# Reading the interface of a minibinder against YncA

A tryptophan, bulky and aromatic, sits on a helix at the binding site of the target, the L-amino acid N-acyltransferase YncA from Paenibacillus. Around it lie tyrosines, arginines and hydrophobic strand residues. The binder is an 80-residue helical protein. All structures and binding effects described here are computed predictions, not measurements.

Target sequence: MIRRAEATDAEAIAQVHVASWQSTYRGIVPDIYLDNMSVERRVEYWGSILSKPLYEHELIVLEQQGQVVGFANGGPNRERKYRYDAEIYALYLLQRVQGQGYGKAMVHQLIESFSREGYRSMLVWALKDNPAVQFYERLGAKPIEQKEIMIGGIALMECALGWGDLTAAL

Starting binder: MVRFLIDFGGNNAFNEADALDMVYIIGKAMSDEELEEAYRELRRRLEEEEAKGENYVEIENAKAMLAIIEEILEERRARR

Modelled complex:
């Protein structure tokens, strides 16, 4: 079941955040970071997001048998130089629920929310070596730009992919 | 060049919690010299962004990162 996140979901979202990073970014992001990620920092972050009364963002969870096993977050595009209205900030699933169509369902839910808010386009950033790049391309996103970022002295590439027309993406 | 560096204008794959955790974890693994260099670079970029006055959220994130680096350096001084 996909639903809007509630304030009591902060810890569960934080646990999914850490676990999905560790399964997704092994061999891409430095092991010292992955092996030592703080759930508590993510509880604090997501708790802060969930405590706000007004919504410029969307935060949804995938729940199975009363357990949060995935989440997605999106809202207004953060970077003005790209002519896209909305942005997927995060999309993470526990490894055991991947490859079953849930990621697609969550993206479609974000698109529906963005469309209701009047957004007509969206983009997403992902590390180049993250399998999610191919996932977004299969959902119709097209490459926009790549750029280098530095993580702990390691140069990595992040990619922007975009949907120019959300009415066609559904 | 040592960079913690999620670029203030270009960090779109990571949120604030990831950035702060990265600073703490990676910073604890750095030498004093490397960490001090990273501090100076981040402070320089913070001053640049403050002069522009356009990116208040990223300015606050940079301040939080600097505070973490200061904490690590203070911990190291206390152990000597």
């Amino acid at each position: 079941m996909i639903r809007r996140a509630e304030a009591t979901d902060a810890e569960a979202i934080a646990q999914v955040h850490v676990a999905s990073w560790q399964s997704t970014y092994r061999g891409i992001v430095p092991d010292i970071y992955l092996d030592n990620m703080s759930v508590e920092r993510r509880v604090e972050y997501w708790g802060s997001i969930l405590s706000k009364p007004l919504y410029e963002h969307e935060l949804i969870v995938l729940e199975q048998q009363g357990q949060v096993v995935g989440f997605a977050n999106g809202g207004p595009n953060r970077e003005r130089k790209y002519r896209y209205d909305a942005e997927i900030y995060a999309l993470y699933l526990l490894q055991r629920v991947q490859g079953q169509g849930y990621g697609k369902a969550m993206v479609h839910q974000l698109i529906e929310s963005f469309s209701r808010e009047g957004y007509r386009s969206m983009l997403v950033w992902a590390l180049k070596d993250n399998p999610a790049v191919q996932f977004y391309e299969r959902l119709g996103a097209k490459p926009i730009e790549q750029k280098e970022i530095m993580i702990g002295g390691i140069a990595l590439m992040e990619c922007a992919l975009g949907w120019g027309d959300l009415t066609a993406a559904l | 060049m040592v960079r913690f560096l999620i670029d203030f204008g270009g960090n779109n794959a990571f949120n604030e919690a990831d950035a702060l955790d990265m600073v703490y974890i990676i910073g604890k693994a750095m030498s004093d010299e490397e960490l001090e260099e990273a501090y100076r670079e981040l402070r320089r970029r913070l001053e640049e962004e403050e002069a522009k006055g356009e990116n208040y959220v990223e300015i606050e994130n940079a301040k939080a990162m600097l505070a973490i680096i200061e904490e690590i350096l203070e911990e190291r001084r206390a152990r000597r």

Each round makes substitutions in the reference, the best binder so far. They are tested together, so none can take sole credit or blame.

## Round 1: A13->L, N15->Y, I68->Q

What follows from enlarging two residues in the binder's first loop and making a helix 4 residue polar?

Result: The variant ranks lower. The pose changes, L13 lacks alanine's backbone hydrogen bond to target E158, and Y15 loses asparagine's contact with target Y45. Q68 gains a hydrogen bond to target R41, but the loop may have little room for these larger residues.

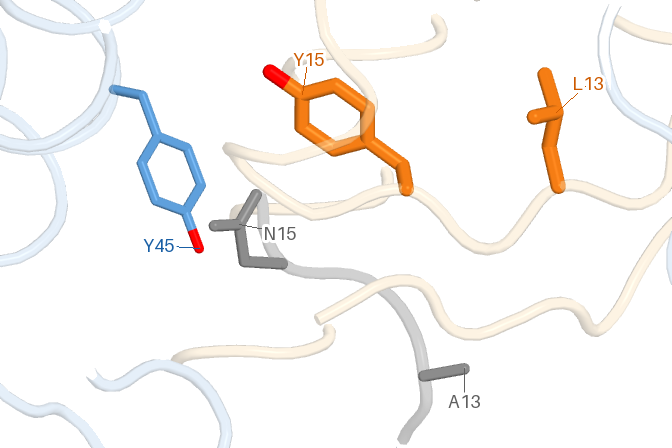
N15->Y and A13->L near target Y45, with the old binder laid onto the new pose (old side chains gray, new orange, target blue). In every panel, a dashed line is a polar contact in that particular model; the text goes by what most predictions agree on, which may be fewer bonds.

## Round 2: L5->F, A29->G

How does the binder fare with a ring added in helix 1 and a methyl removed from helix 2?

Result: The prediction is essentially unchanged, and the reference stays. L5 and A29 only graze target M150 and I32, respectively, and their replacements make no lasting contact. Both positions seem peripheral.

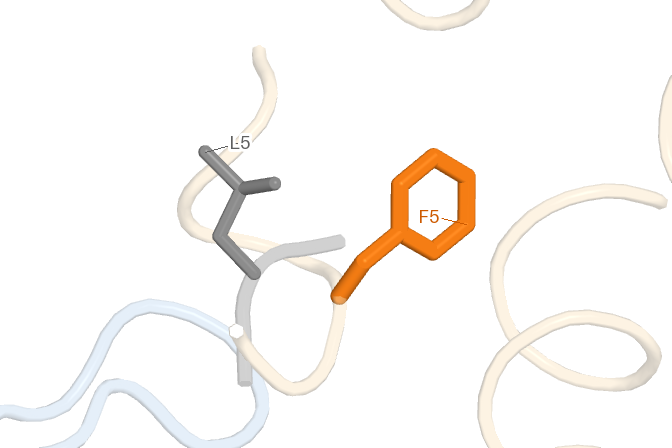
L5->F, with the old binder laid onto the new pose and no target residue near enough to draw.

## Round 3: N12->R, D21->E

What happens with arginine in the first loop and a longer acid in helix 2?

Result: The pair is predicted to destabilize the complex. R12 adds a salt bridge to target E79, but E21 pairs only with target R42, whereas D21 also bridges to R41. The pose shifts and binder N15 leaves target Y45. The shorter acid probably fits the arginine pair better.

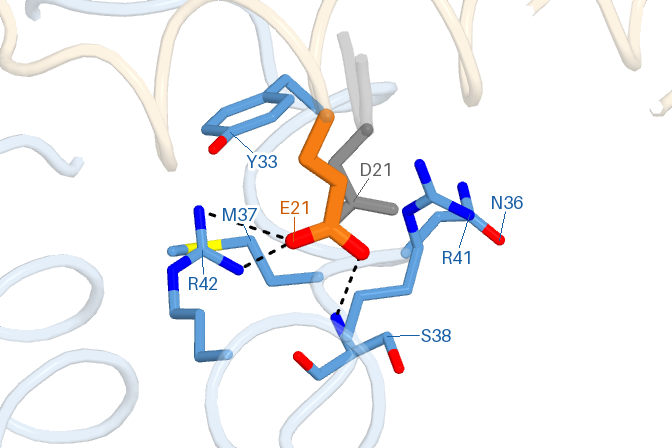
D21->E beside target Y33, S38, R41 and R42.

## Round 4: N11->V, N15->G

What is the effect of replacing two asparagines in the first loop?

Result: This design comes out behind in the prediction. It has no reliable placement on the target. In the reference, N11 only brushes target R78 and E158, while N15 rests against target Y45. Glycine removes that side chain and may loosen the loop.

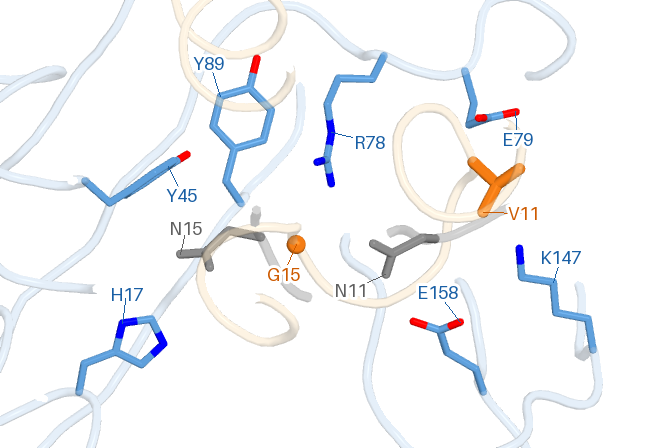
N11->V and N15->G, with target Y45, R78 and E158 among the residues drawn.

## Round 5: F4->Q, L20->A

How do a polar residue in helix 1 and a smaller one in helix 2 compare?

Result: The variant ranks higher and becomes the reference. F4 hardly reaches target M150, whereas Q4 lies against target G152 and G153. A20 sits closer against target R41 than leucine does. The pose shifts, and binder N12 gains a backbone hydrogen bond to target E158. Shedding bulk may let the binder settle.

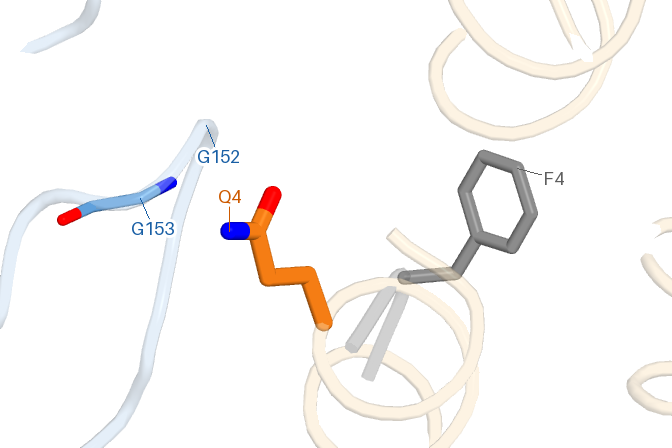
F4->Q next to target G152 and G153.

## Round 6: Q4->K, D18->I, E54->Q

What comes of adding a positive charge in helix 1 and removing acids from helix 2 and the loop before helix 4?

Result: The set is computed to be strongly unfavorable. No dependable pose emerges. In the reference, Q4 meets the target glycines and E54 bonds backbone to backbone with target R80. D18 hydrogen-bonds to target H17 and forms a salt bridge with R42. Isoleucine can do neither, a plausible cause.

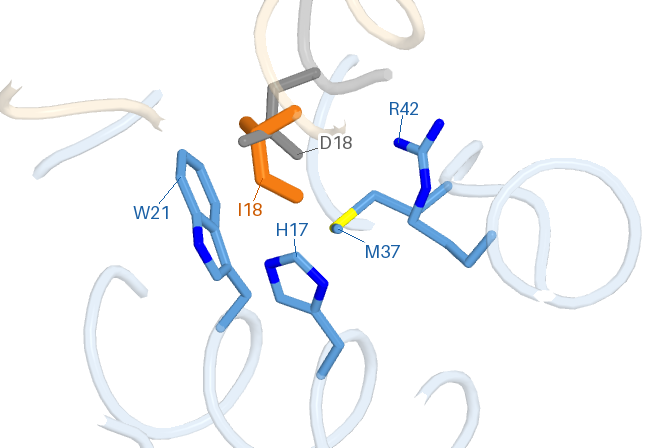
D18->I among target H17, W21, M37 and R42.

## Round 7: A17->H, D21->W

What do two rings on helix 2 do?

Result: The design falls far behind in the prediction. Its placement is uncertain. In the reference, A17 lies against target Y45, while D21 bonds to the backbone of target S38 and pairs with R41 and R42. Tryptophan removes the charge and probably crowds this polar spot.

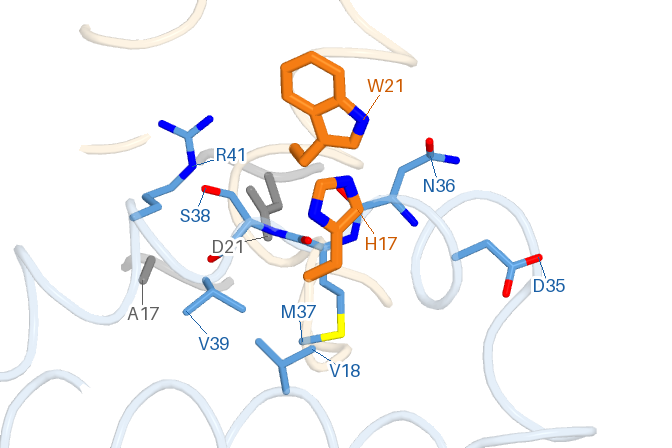
D21->W and A17->H near target M37, S38 and R41, with the variant laid onto the earlier pose.

## Round 8: F8->Y, E16->D, D21->E

How do conservative substitutions in helices 1 and 2 perform?

Result: They are far inferior by the score. No trustworthy pose is found. F8 ordinarily touches target I151, and E16 target Y45. D21->E again appears in a losing design, suggesting that reach matters as well as charge at target R41 and R42.

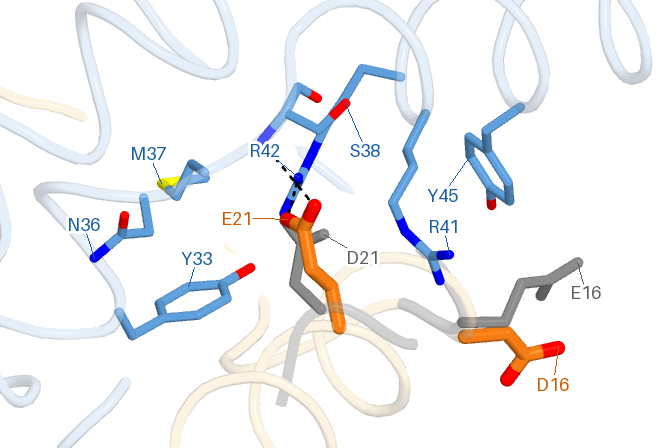
D21->E and E16->D around target S38, R41, R42 and Y45.

## Round 9: D18->T, M22->Y

What changes with two hydroxyl-bearing side chains on helix 2?

Result: The variant ranks lower. Y22 keeps methionine's contact with target Y33, reaches I151 and bonds to the backbone of G152. T18 still touches target W21, but loses the bond to H17 and trades the R42 salt bridge for a hydrogen bond. Those losses may outweigh the gains.

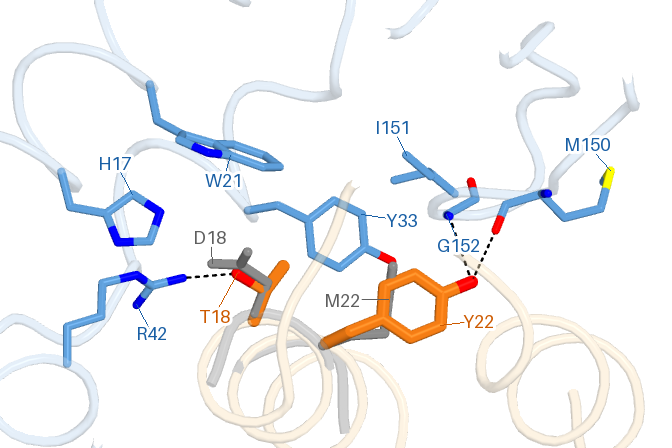
M22->Y and D18->T with target H17, W21, Y33, R42, I151 and G152.

## Round 10: D18->N, I25->F

How does helix 2 respond to an amide for an acid and a ring for a branched chain?

Result: These substitutions are predicted to destabilize the complex greatly. N18 hydrogen-bonds to target H17, W21, R42 and Y92, but cannot form a salt bridge. F25 keeps target I32 and Y33 and loses N36, while binder E54 and Y56 lose their bonds to target R80 and R78. Extra hydrogen bonds apparently do not make up for all this.

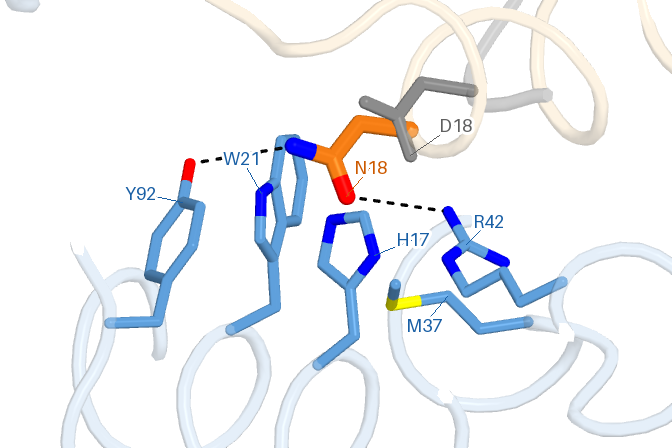
D18->N surrounded by target H17, W21, M37, R42 and Y92.

## Round 11: R44->A, Y56->L, V57->A

What does trimming side chains in helices 3 and 4 do?

Result: The trimmed design comes out ahead in the prediction and is the new reference. L56 gives up tyrosine's contacts with target R80 but keeps the backbone bond to R78. A57 touches that arginine as valine does, and position 44 stays off the target. The contacts do not explain the gain.

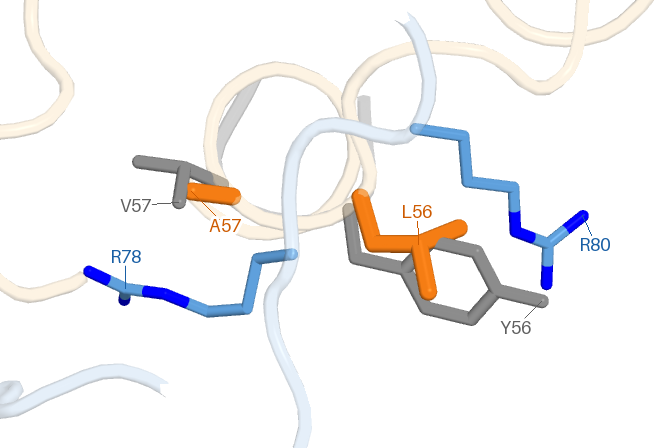
Y56->L and V57->A beside target R78 and R80.

## Round 12: N15->D, E54->A

What if the first loop gains an acid and the loop before helix 4 loses one?

Result: The variant ranks much lower. D15 still meets target Y45, but A54 loses the backbone bond to target R80, and binder N55 its hydrogen bond to target E79. The loop at 54 may be displaced, or a charge at 15 may be costly beside an aromatic ring.

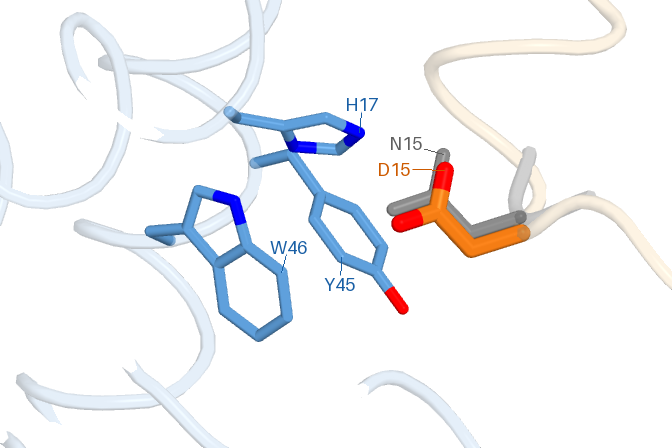
N15->D near target H17, Y45 and W46.

## Round 13: F8->L, N11->I

How do aliphatic side chains fare in helix 1 and the following loop?

Result: The pair is computed to be favorable and is carried forward. L8 only skims target I151, but I11 nestles against target I149 and I151, where asparagine makes just glancing contact with the strand. Hydrophobic burial is a likely benefit, although valine here belongs to round 4's losing pair. Binder G10 also gains a backbone bond to target K147.

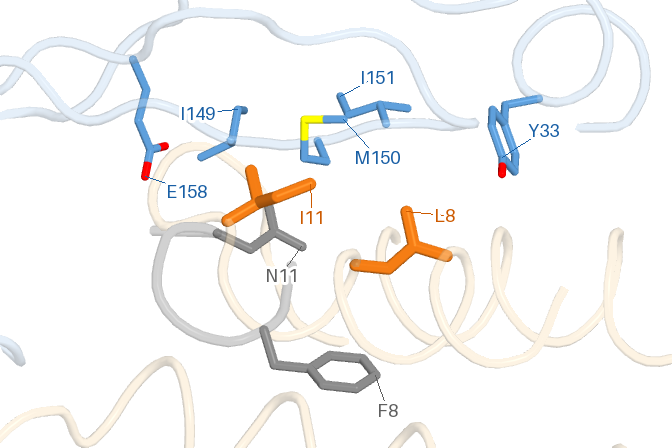
N11->I and F8->L by target I149, M150 and I151.

## Round 14: G10->N, E58->Y

What follows from replacing a glycine in helix 1 and an acid in helix 4?

Result: The design is superior by the score and takes over as the reference. N10 keeps the backbone bond to target K147, and position 58 has no lasting contact before or after. Binder A57 gains a backbone bond to target R78, while N12 loses a hydrogen bond to target E158. The cause remains unclear.

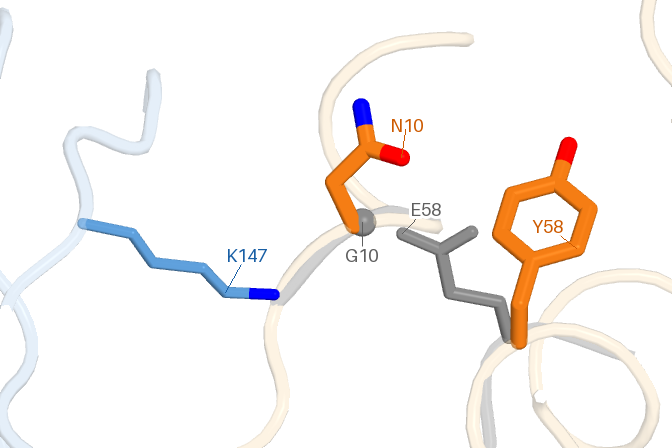
G10->N and E58->Y, with target K147 drawn.

## Round 15: I11->K, F14->M, D21->N

What happens with lysine and methionine in the first loop and an amide in helix 2?

Result: The prediction puts this variant far behind. K11 still lies along target I149 and I151, but brings a charge to them. F14 touches target W21, Y25, L127 and I151, whereas M14 retains only W21. N21 keeps hydrogen bonds but forfeits the salt bridges to target R41 and R42. Poorer filling and lost charge pairing probably both contribute.

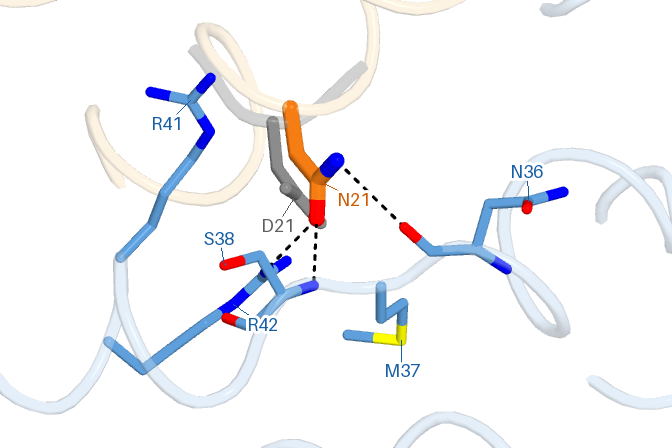
D21->N facing target N36, S38, R41 and R42.

## Round 16: A17->E, A29->L, I68->T

How do an acid and a leucine in helix 2 combine with a threonine in helix 4?

Result: The set is predicted to stabilize the complex and becomes the reference. E17 keeps alanine's contact with target Y45 and adds a salt bridge to R41. T68 hydrogen-bonds to that arginine, which isoleucine only grazes, and binder E71 pairs with it too. L29 merely brushes target I32. Better partnering of R41 is the likeliest explanation.

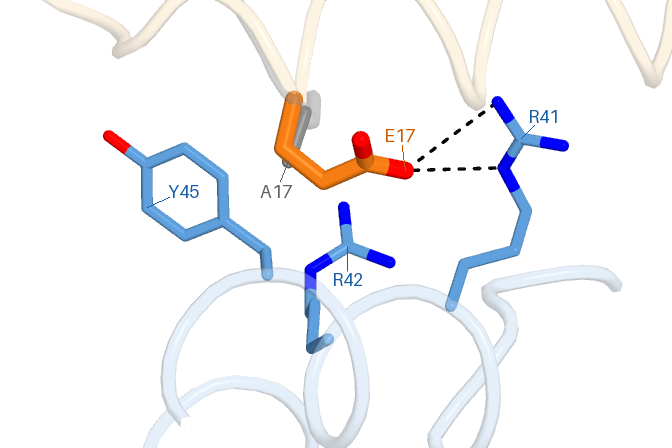
A17->E alongside target R41, R42 and Y45.

## Round 17: N10->W, N12->W, I26->V

What do two tryptophans around the end of helix 1 and a shorter residue in helix 2 bring?

Result: The variant is computed to be highly unfavorable. Neither tryptophan holds a contact, so N10's bond to target K147 and N12's bonds to target R78, E79 and E158 disappear. V26 loses isoleucine's contact with target Y33. The rings are probably too large for this turn.

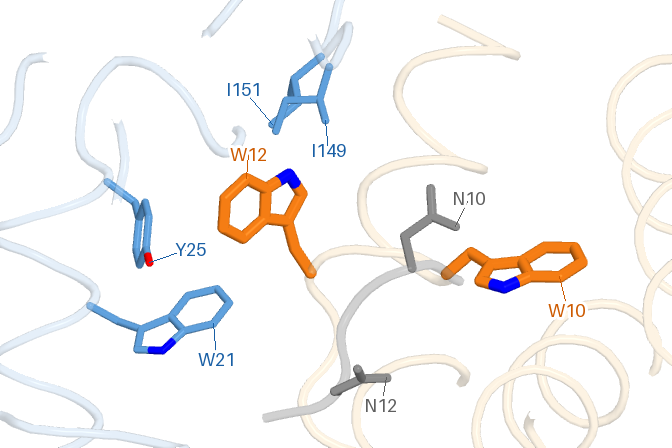
N12->W and N10->W, with the old binder laid onto the new pose and target W21, Y25, I149 and I151 drawn.

## What the target wants

The best design is that of round 16, carrying the substitutions from rounds 5, 11, 13, 14 and 16. It ranks far higher than the start, with a confidently predicted interface.

Final binder: MVRQLIDLGNINAFNEEDAADMVYIIGKLMSDEELEEAYRELRARLEEEEAKGENLAYIENAKAMLATIEEILEERRARR

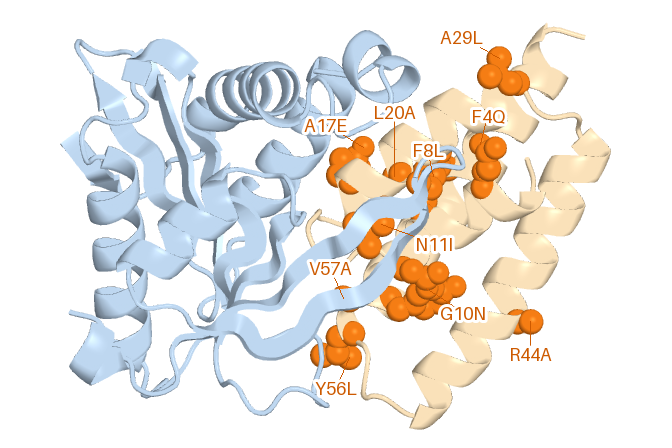
The final complex, with the target pale blue, the binder pale orange and side chains that differ from the start as orange spheres.

The predictions favor acids on binder helix 2: D18 at target H17 and R42, D21 at target R41 and R42, and E17 at target R41, supported by binder T68 and E71. They favor hydrophobic side chains nearby: binder F14 against target W21, Y25 and L127, I11 against target I149 and I151, and M22, I25 and I26 around target Y33.

Compact residues appear to suit the first loop, with binder N12 and A13 bonding to target E158 and N15 meeting target Y45. Binder residues 53 to 57 follow target R78 to R80 largely through their backbone, so small side chains can serve at 56 and 57.

With the caution that no substitution is tested alone, the predictions argue against replacing binder D18 or D21, even conservatively, against changing F14, N15 or E54, and against large side chains at 12 and 13.